# Design review: a minibinder against a Bacillota 8-oxo-dGTP diphosphatase

A phenylalanine in a loop of the target, a Bacillota 8-oxo-dGTP diphosphatase, is the landmark of this site. The starting design, a 77-residue minibinder, meets it with side chains from its second and third helices and the long loop between them.

Target sequence: MEKWDVYDKNRKFLHRTHERGVPIKDGDYHIVAHAWIRNNQKQLLLTKRHPNKPFGDLWEYPGGSIMIGESSLQGVLREIKEEIGVNLDPNNATLLKTERRDQYHDFNDIWLFDQEVDLSETSLQPEEVMDIKWVSKDELNEMEEENLLVPLVYIKELFD

Starting binder: VDVENMSPEELLELLRRMAAEGYDAFSAFRVFQEFVKSKGYFVVDPSDFSSFSFEAISPESLIRLIAFQLRRLEERQ

Predicted structure:
């Protein structure tokens, strides 16, 4: 049973937990975190949602909910390991942005990892991730035009 | 408006009218979520959408993605 630490609207820890699947109380927030992974060629890593998920077969960046006792960084490292079998190095991490999303009752931490990943050595989580690939700026723009992406935020300067 | 009794085509027509009336992409997404829930297509988990940013997409573009999803759901019946 997944449980999350609970914070207030100012991200102050409230020292209580919330169980996944139960409606979140108004004024309570949890943390989610996602990772942009960038290689030396300035490409970004995308994962393809499993066909059986809502909005299946669309491409996104990986991440998920932060569990009890985890920092945002610890949680995103765990999520990447679970979803694609990659051990990201915390020394390569930069926190790019945090978004408070009142409608979702969460804070979304968006991380950047400058790290090479050999895609042939990844292990994709069967029920979550269908495929994985590196994309250039031009490829990302093409995918957006072809409606292959979830609604997502990317930062164009990441390709520089 | 009662989405429980709508067909997918009726839902898409509603969403397009909402976009024409100035509703944003998040509003269209919420209506779609209620439709999926009412039809029992998935166990809807809010974490399944945690990567989505509705500031990055027009309501028209989101409706095209929804149309694609509705077709996929019908094919899996």
């Amino acid at each position: 049973m997944e449980k999350w630490d609970v914070y207030d609207k100012n991200r102050k820890f409230l020292h209580r937990t919330h169980e996944r699947g139960v409606p979140i109380k108004d004024g309570d927030y949890h943390i989610v975190a996602h990772a942009w992974i960038r290689n030396n060629q300035k490409q970004l890593l995308l994962t393809k949602r499993h066909p059986n998920k809502p909005f299946g077969d669309l491409w996104e960046y990986p991440g998920g909910s932060i569990m009890i006792g985890e920092s945002s960084l610890q949680g995103v490292l765990r999520e990447i390991k679970e979803e694609i079998g990659v051990n990201l190095d915390p020394n390569n991490a930069t926190l790019l942005k945090t978004e408070r999303r009142d409608q979702y009752h969460d804070f979304n931490d968006i991380w950047l990892f400058d790290q090479e990943v050999d895609l042939s050595e990844t292990s994709l989580q069967p029920e979550e991730v269908m495929d994985i690939k590196w994309v250039s700026k031009d490829e990302l723009n093409e995918m957006e035009e072809e409606n292959l992406l979830v609604p997502l935020v990317y930062i164009k300067e990441l390709f520089d | 408006v009662d989405v429980e009794n709508m067909s997918p085509e009726e839902l898409l027509e509603l969403l397009r009218r909402m976009a024409a009336e100035g509703y944003d992409a998040f509003s269209a997404f919420r209506v779609f979520q209620e439709f999926v829930k009412s039809k029992g297509y998935f166990v809807v988990d809010p974490s399944d959408f945690s990567s989505f940013s509705f500031e990055a997409i027009s309501p028209e573009s989101l409706i095209r993605l929804i149309a694609f999803q509705l077709r996929r759901l019908e094919e899996r019946q």

All structures and binding outcomes here come from computation, and none has been measured. Each variant is compared with the parent, the best design up to that point. Substitutions are always in the binder, and three-letter names such as Phe55, the landmark, refer to the target unless marked otherwise.

Variant 1. Serine 53 to leucine is paired with glutamine 69 to tyrosine. The loop serine makes a main-chain hydrogen bond with Pro151 and rests against Leu152 and Val153; the glutamine, in helix 3, bonds to the backbone of Phe55 and Gly56. The variant ranks far worse and cannot be placed reliably on the target. Both replacements are bulkier, so crowding is plausible at either site.

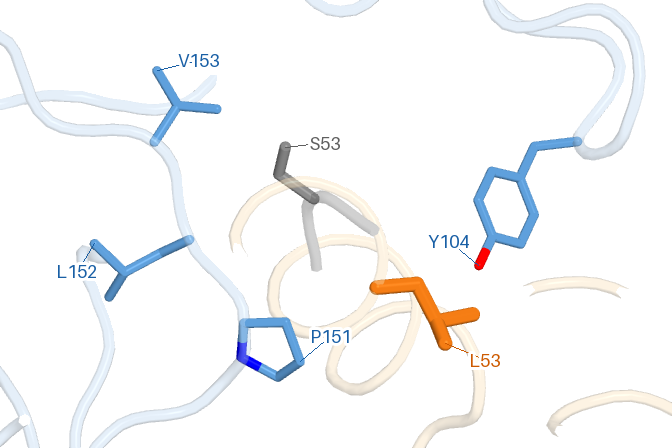
Serine 53 to leucine, overlaid on the parent's pose near Tyr104, Pro151, Leu152 and Val153, with the old side chain gray, the new one orange and the target blue. Only one of the repeated predictions is pictured each time, with dashes for its possible hydrogen bonds; the text goes by what most predictions agree on, which may be fewer bonds.

Variant 2. Leucine 65 to glycine comes with arginine 76 to glutamate, both in helix 3. The leucine sits among Phe55, Leu58, Asn147 and Pro151, and the arginine bonds to the Pro51 backbone. The predicted loss is large, with no dependable binding mode. Glycine removes a nonpolar side chain and may loosen the helix, though the charge reversal could also contribute.

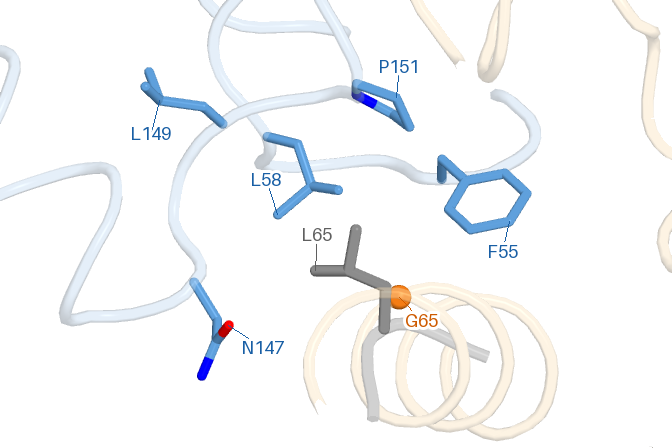
Leucine 65 to glycine, overlaid on the parent's pose among Phe55, Leu58, Asn147, Leu149 and Pro151.

Variant 3. Arginine 64 to lysine alters a helix 3 residue that only grazes Asn147. The prediction is essentially unchanged, and the parent stays. The lysine keeps the charge and finds no lasting partner, suggesting a peripheral position.

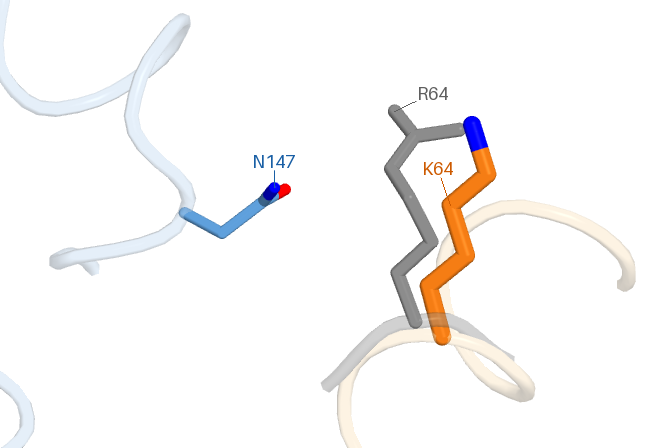
Arginine 64 to lysine, shown with Asn147.

Variant 4. Arginine 76 to asparagine shortens the side chain that bonds to the Pro51 backbone. The variant ranks level with the parent and is not kept. Asparagine makes no persistent contact, so that bond appears dispensable. This casts suspicion on the glycine in variant 2, although glutamate is never tested alone.

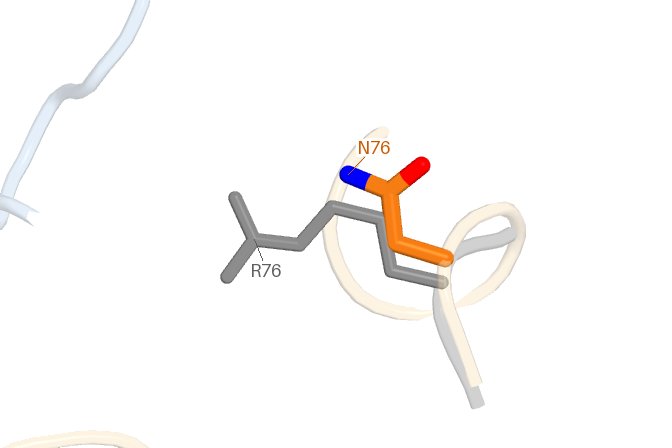
Arginine 76 to asparagine, with the old binder overlaid on the new pose and no target residue near enough to draw.

Variant 5. Valine 43 to asparagine, at a loop position without regular target contact, accompanies glutamine 69 to aspartate, where the old residue lies against Phe55 and bonds to its backbone and that of Gly56. The pair is predicted to stabilize the complex, and both are carried forward. The asparagine also stays clear of the target, while the aspartate keeps the Phe55 contacts but not the Gly56 bond. Binder Arg72 trades its salt bridge with Asp57 for a bond to the Lys53 backbone, and binder Phe42 reaches Asn52. A closer fit to this target loop may explain the gain, but neither substitution can be credited separately.

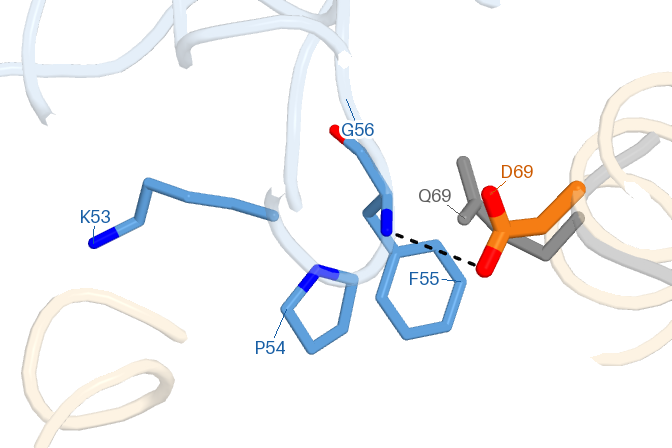
Glutamine 69 to aspartate beside Lys53, Pro54, Phe55 and Gly56.

Variant 6. Leucine 65 to phenylalanine joins isoleucine 66 to methionine. Both old residues touch Phe55, and the leucine also meets Asn147 and Pro151. The variant comes out far behind in the prediction. Both replacements still reach Phe55, but position 65 exchanges Pro151 for Leu58, and binder Phe42 leaves Asn52 and Lys53. The altered shapes may shift how helix 3 sits.

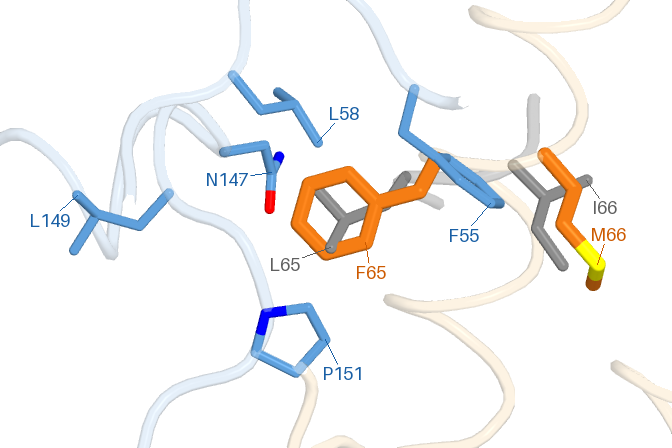
Leucine 65 to phenylalanine and isoleucine 66 to methionine, with Phe55, Leu58, Asn147, Leu149 and Pro151.

Variant 7. Serine 53 to aspartate puts a charge on the residue that bonds to Pro151 and touches Leu152 and Val153. The predicted effect is neutral, leaving the parent in place. The aspartate loses Leu152 and lies near the like-charged Glu99, but the main-chain bond survives and may be what matters most here.

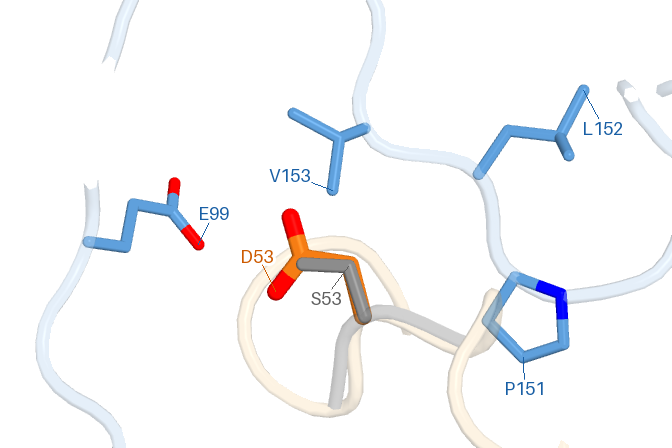
Serine 53 to aspartate, with Glu99, Pro151, Leu152 and Val153.

Variant 8. Phenylalanine 54 to glutamine replaces a loop ring that leans on Tyr104. This is predicted to destabilize the complex severely. The glutamine lies against Arg101 instead, and the salt bridge from binder Asp48 to Lys53 disappears. A flexible amide is probably a poor stand-in for ring-to-ring packing.

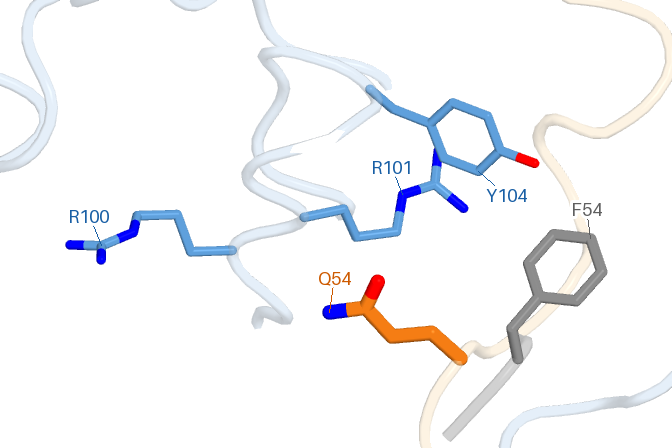
Phenylalanine 54 to glutamine, with Arg100, Arg101 and Tyr104.

Variant 9. Phenylalanine 32 to tyrosine adds a hydroxyl to a helix 2 ring that contacts Phe55. It ranks better and becomes the parent. The ring still meets Phe55, while binder Asp48 gains Pro54 and binder Phe26 loses Tyr104. No new hydrogen bond to the target appears, so the contacts leave the gain unexplained.

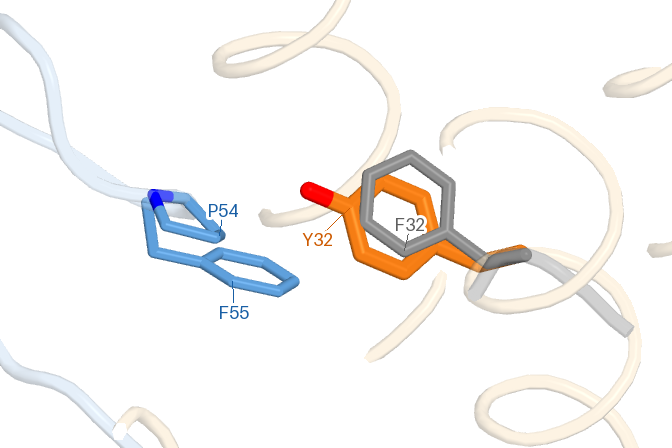
Phenylalanine 32 to tyrosine beside Pro54 and Phe55.

Variant 10. Phenylalanine 49 to methionine and phenylalanine 52 to asparagine are made together in the loop. The first ring covers Pro54 and Phe55; the second sits among Arg49, Phe55, Val150 and Pro151. The predicted effect is strongly negative. Methionine keeps its partners, but asparagine gives up Arg49 and Phe55, and binder Tyr32 also leaves Phe55. Thinner nonpolar cover around Phe55 is the likely cost, though the two effects cannot be separated.

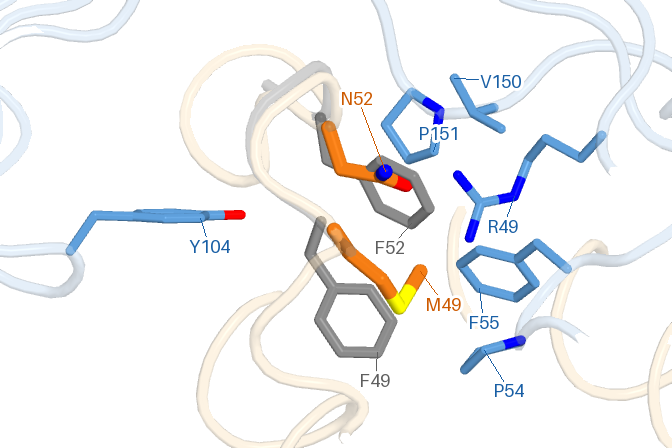
Phenylalanine 52 to asparagine and phenylalanine 49 to methionine, with Arg49, Pro54, Phe55, Tyr104, Val150 and Pro151.

Variant 11. Serine 53 to aspartate returns in the current parent, where the serine bonds to Pro151 and touches Val153. The prediction again hardly moves, and serine is retained. Aspartate preserves both contacts, consistent with a position that works mainly through its backbone.

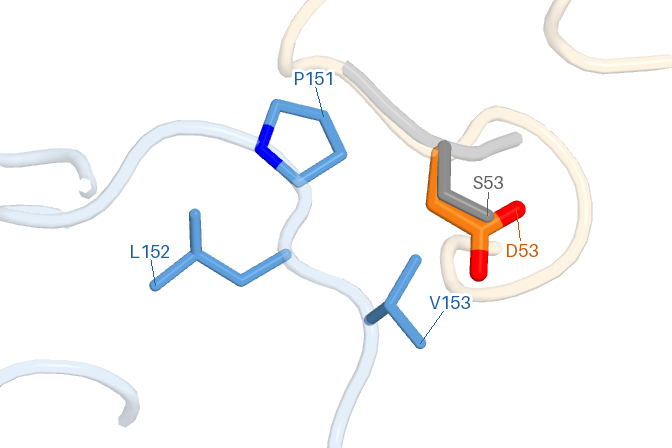
Serine 53 to aspartate, with Pro151, Leu152 and Val153.

Variant 12. Tyrosine 32 to phenylalanine is combined with isoleucine 66 to tryptophan; both old side chains border Phe55. The variant ranks far worse, and its placement on the target is uncertain. Earlier parents accommodate phenylalanine at 32, so crowding by tryptophan is the likelier main cause, though the reversion presumably costs something too.

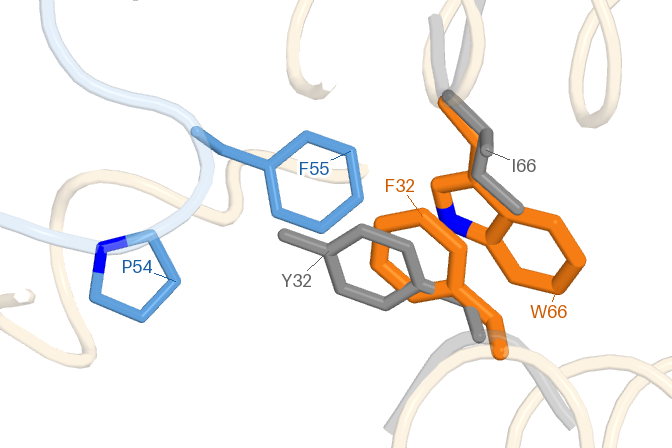
Tyrosine 32 to phenylalanine and isoleucine 66 to tryptophan, overlaid on the parent's pose by Pro54 and Phe55.

Variant 13. Leucine 65 to glutamine makes the residue between Phe55, Asn147 and Pro151 polar. The result is a predicted loss. Glutamine touches Phe55 and Leu58 and bonds to the Leu149 backbone, but leaves Asn147 and Pro151. The new bond apparently does not repay the lost fit of leucine.

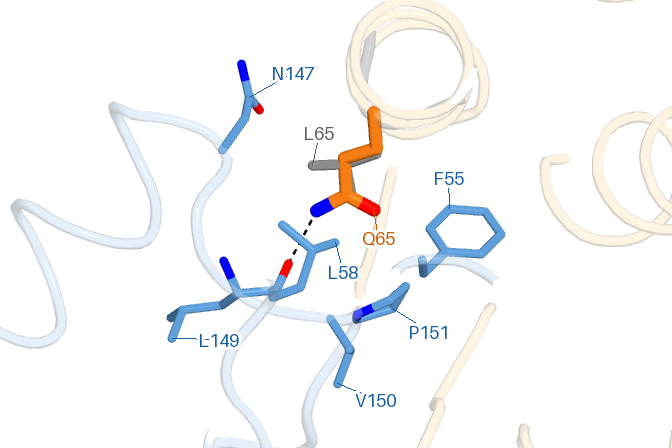
Leucine 65 to glutamine among Phe55, Leu58, Asn147, Leu149, Val150 and Pro151.

Variant 14. Aspartate 48 to tyrosine changes a loop residue that forms a salt bridge with Lys53, touches Pro54 and bonds through its backbone to Arg49. The variant draws level in the prediction and is set aside. Tyrosine keeps the backbone bond and lies against Lys53 and Pro54, so packing may compensate for the missing charge pair.

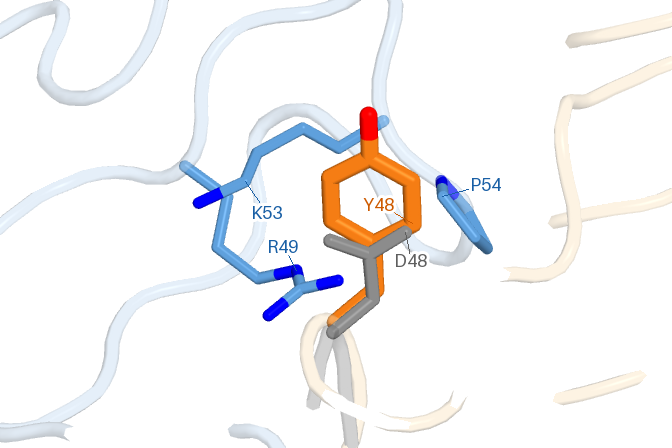
Aspartate 48 to tyrosine, with Arg49, Lys53 and Pro54.

Variant 15. Phenylalanine 29 to arginine goes with arginine 72 to glutamine. The helix 2 ring brushes Phe55 and Tyr104, while the helix 3 arginine bonds to the backbone of Pro51, Lys53 and Gly56. A large predicted loss follows. The new arginine has no regular target contact, and the glutamine merely skims Asp57. Losing those backbone bonds is a plausible cause, but so is disturbing the binder's own packing at position 29.

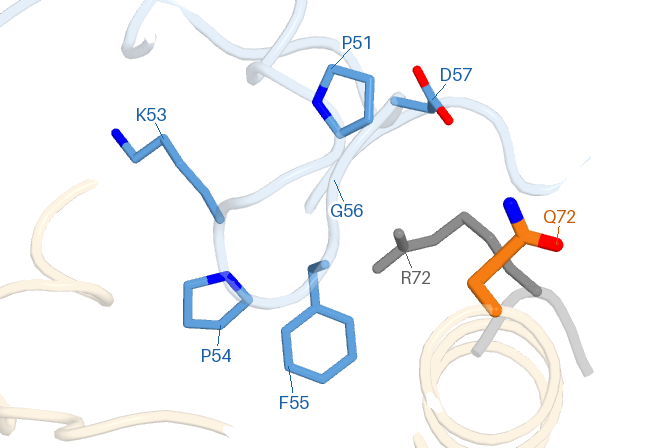
Arginine 72 to glutamine, with Pro51, Lys53, Pro54, Phe55, Gly56 and Asp57.

Variant 16. Leucine 65 to phenylalanine is now made alone, replacing the side chain that touches Phe55, Asn147 and Pro151. It comes out far behind in the prediction. The ring adds Leu58 and Leu149 but loses Pro151, as it does in variant 6, whose result it could account for by itself. Together with the glycine and glutamine variants, this suggests that size and shape matter here as well as nonpolar character.

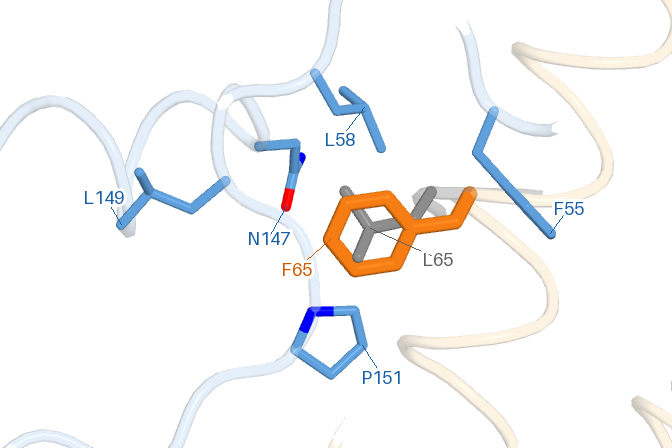
Leucine 65 to phenylalanine among Phe55, Leu58, Asn147, Leu149 and Pro151.

Variant 17. Leucine 62 to phenylalanine enlarges a helix 3 residue that scarcely reaches Pro151. The predicted effect is positive, and this variant becomes the parent. The ring contacts both Phe55 and Pro151, and binder Phe49 and Phe52 gain backbone bonds to Tyr104. It probably fills space that leucine leaves open between the two target loops.

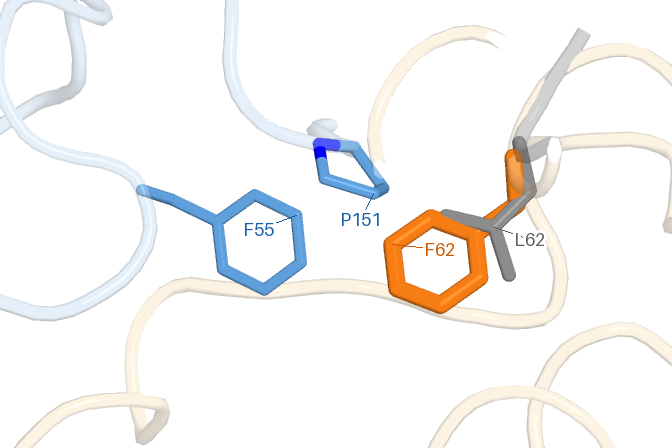
Leucine 62 to phenylalanine, with Phe55 and Pro151.

Variant 18. Phenylalanine 52 to leucine trims the loop residue set among Arg49, Phe55, Val150 and Pro151. This is predicted to destabilize the complex. Leucine keeps the nonpolar partners and the backbone bonds to Arg101 and Tyr104 but, like asparagine earlier, misses Arg49. The pocket seems to need the full reach of the ring.

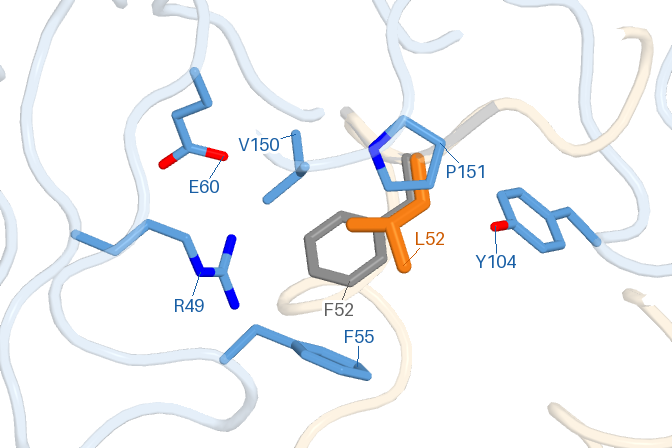
Phenylalanine 52 to leucine, with Arg49, Phe55, Glu60, Tyr104, Val150 and Pro151.

Variant 19. Glutamate 13 to alanine, in helix 1, is paired with serine 61 to lysine, in helix 3; neither old residue engages the target consistently. The variant ranks about the same and is not adopted. Alanine stays out of contact, while lysine forms a salt bridge with Glu144 and bonds to its backbone and to Asn147. Such links at the rim may do little more than replace bonds to water.

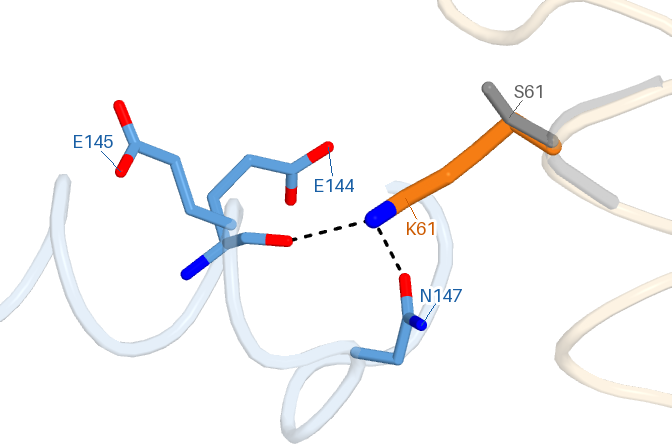
Serine 61 to lysine, with Glu144, Glu145 and Asn147.

The best design overall is variant 17, which carries Tyr32, Asn43, Phe62 and Asp69 in the binder. It ranks far better than the start, and its interface is predicted with confidence.

Final binder: VDVENMSPEELLELLRRMAAEGYDAFSAFRVYQEFVKSKGYFNVDPSDFSSFSFEAISPESFIRLIAFDLRRLEERQ

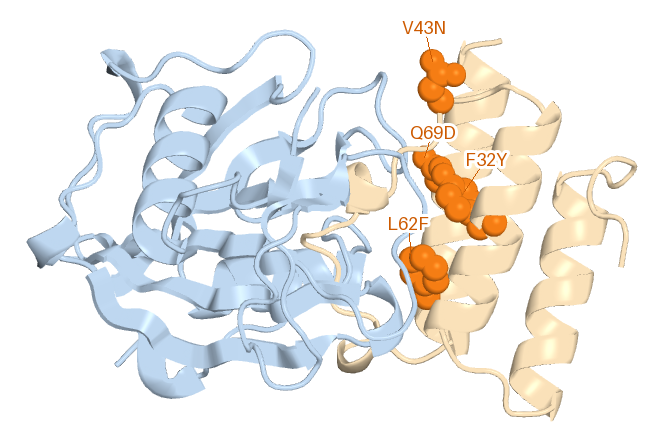
The final complex, with the target pale blue, the binder pale orange and the side chains that differ from the start as orange spheres.

The predictions favor a binder that surrounds target Phe55 and Pro151 with well-fitted nonpolar side chains. On the binder, that means phenylalanine at 52 and 62, tyrosine at 32 and leucine at 65, with phenylalanine at 54 against Tyr104. Phenylalanine 49 and isoleucine 66 also line this patch and are worth keeping, though they are only changed in pairs. The favored polar contacts largely involve backbone: aspartate 69, adopted together with asparagine 43, and arginine 72 hold the target loop from Pro51 to Gly56, while the binder's loop bonds to Arg49, Arg101, Tyr104 and Pro151.

The predictions argue against shrinking the ring at 52, making 54 or 65 polar, or putting a ring at 65. With less certainty, they also disfavor glycine at 65, bulky residues at 53, 66 or 69, and changes at 29 or 72. Positions 48, 64 and 76 tolerate the single substitutions tried, and 53 accepts aspartate, but neither these changes nor an added salt bridge at the rim brings a predicted gain.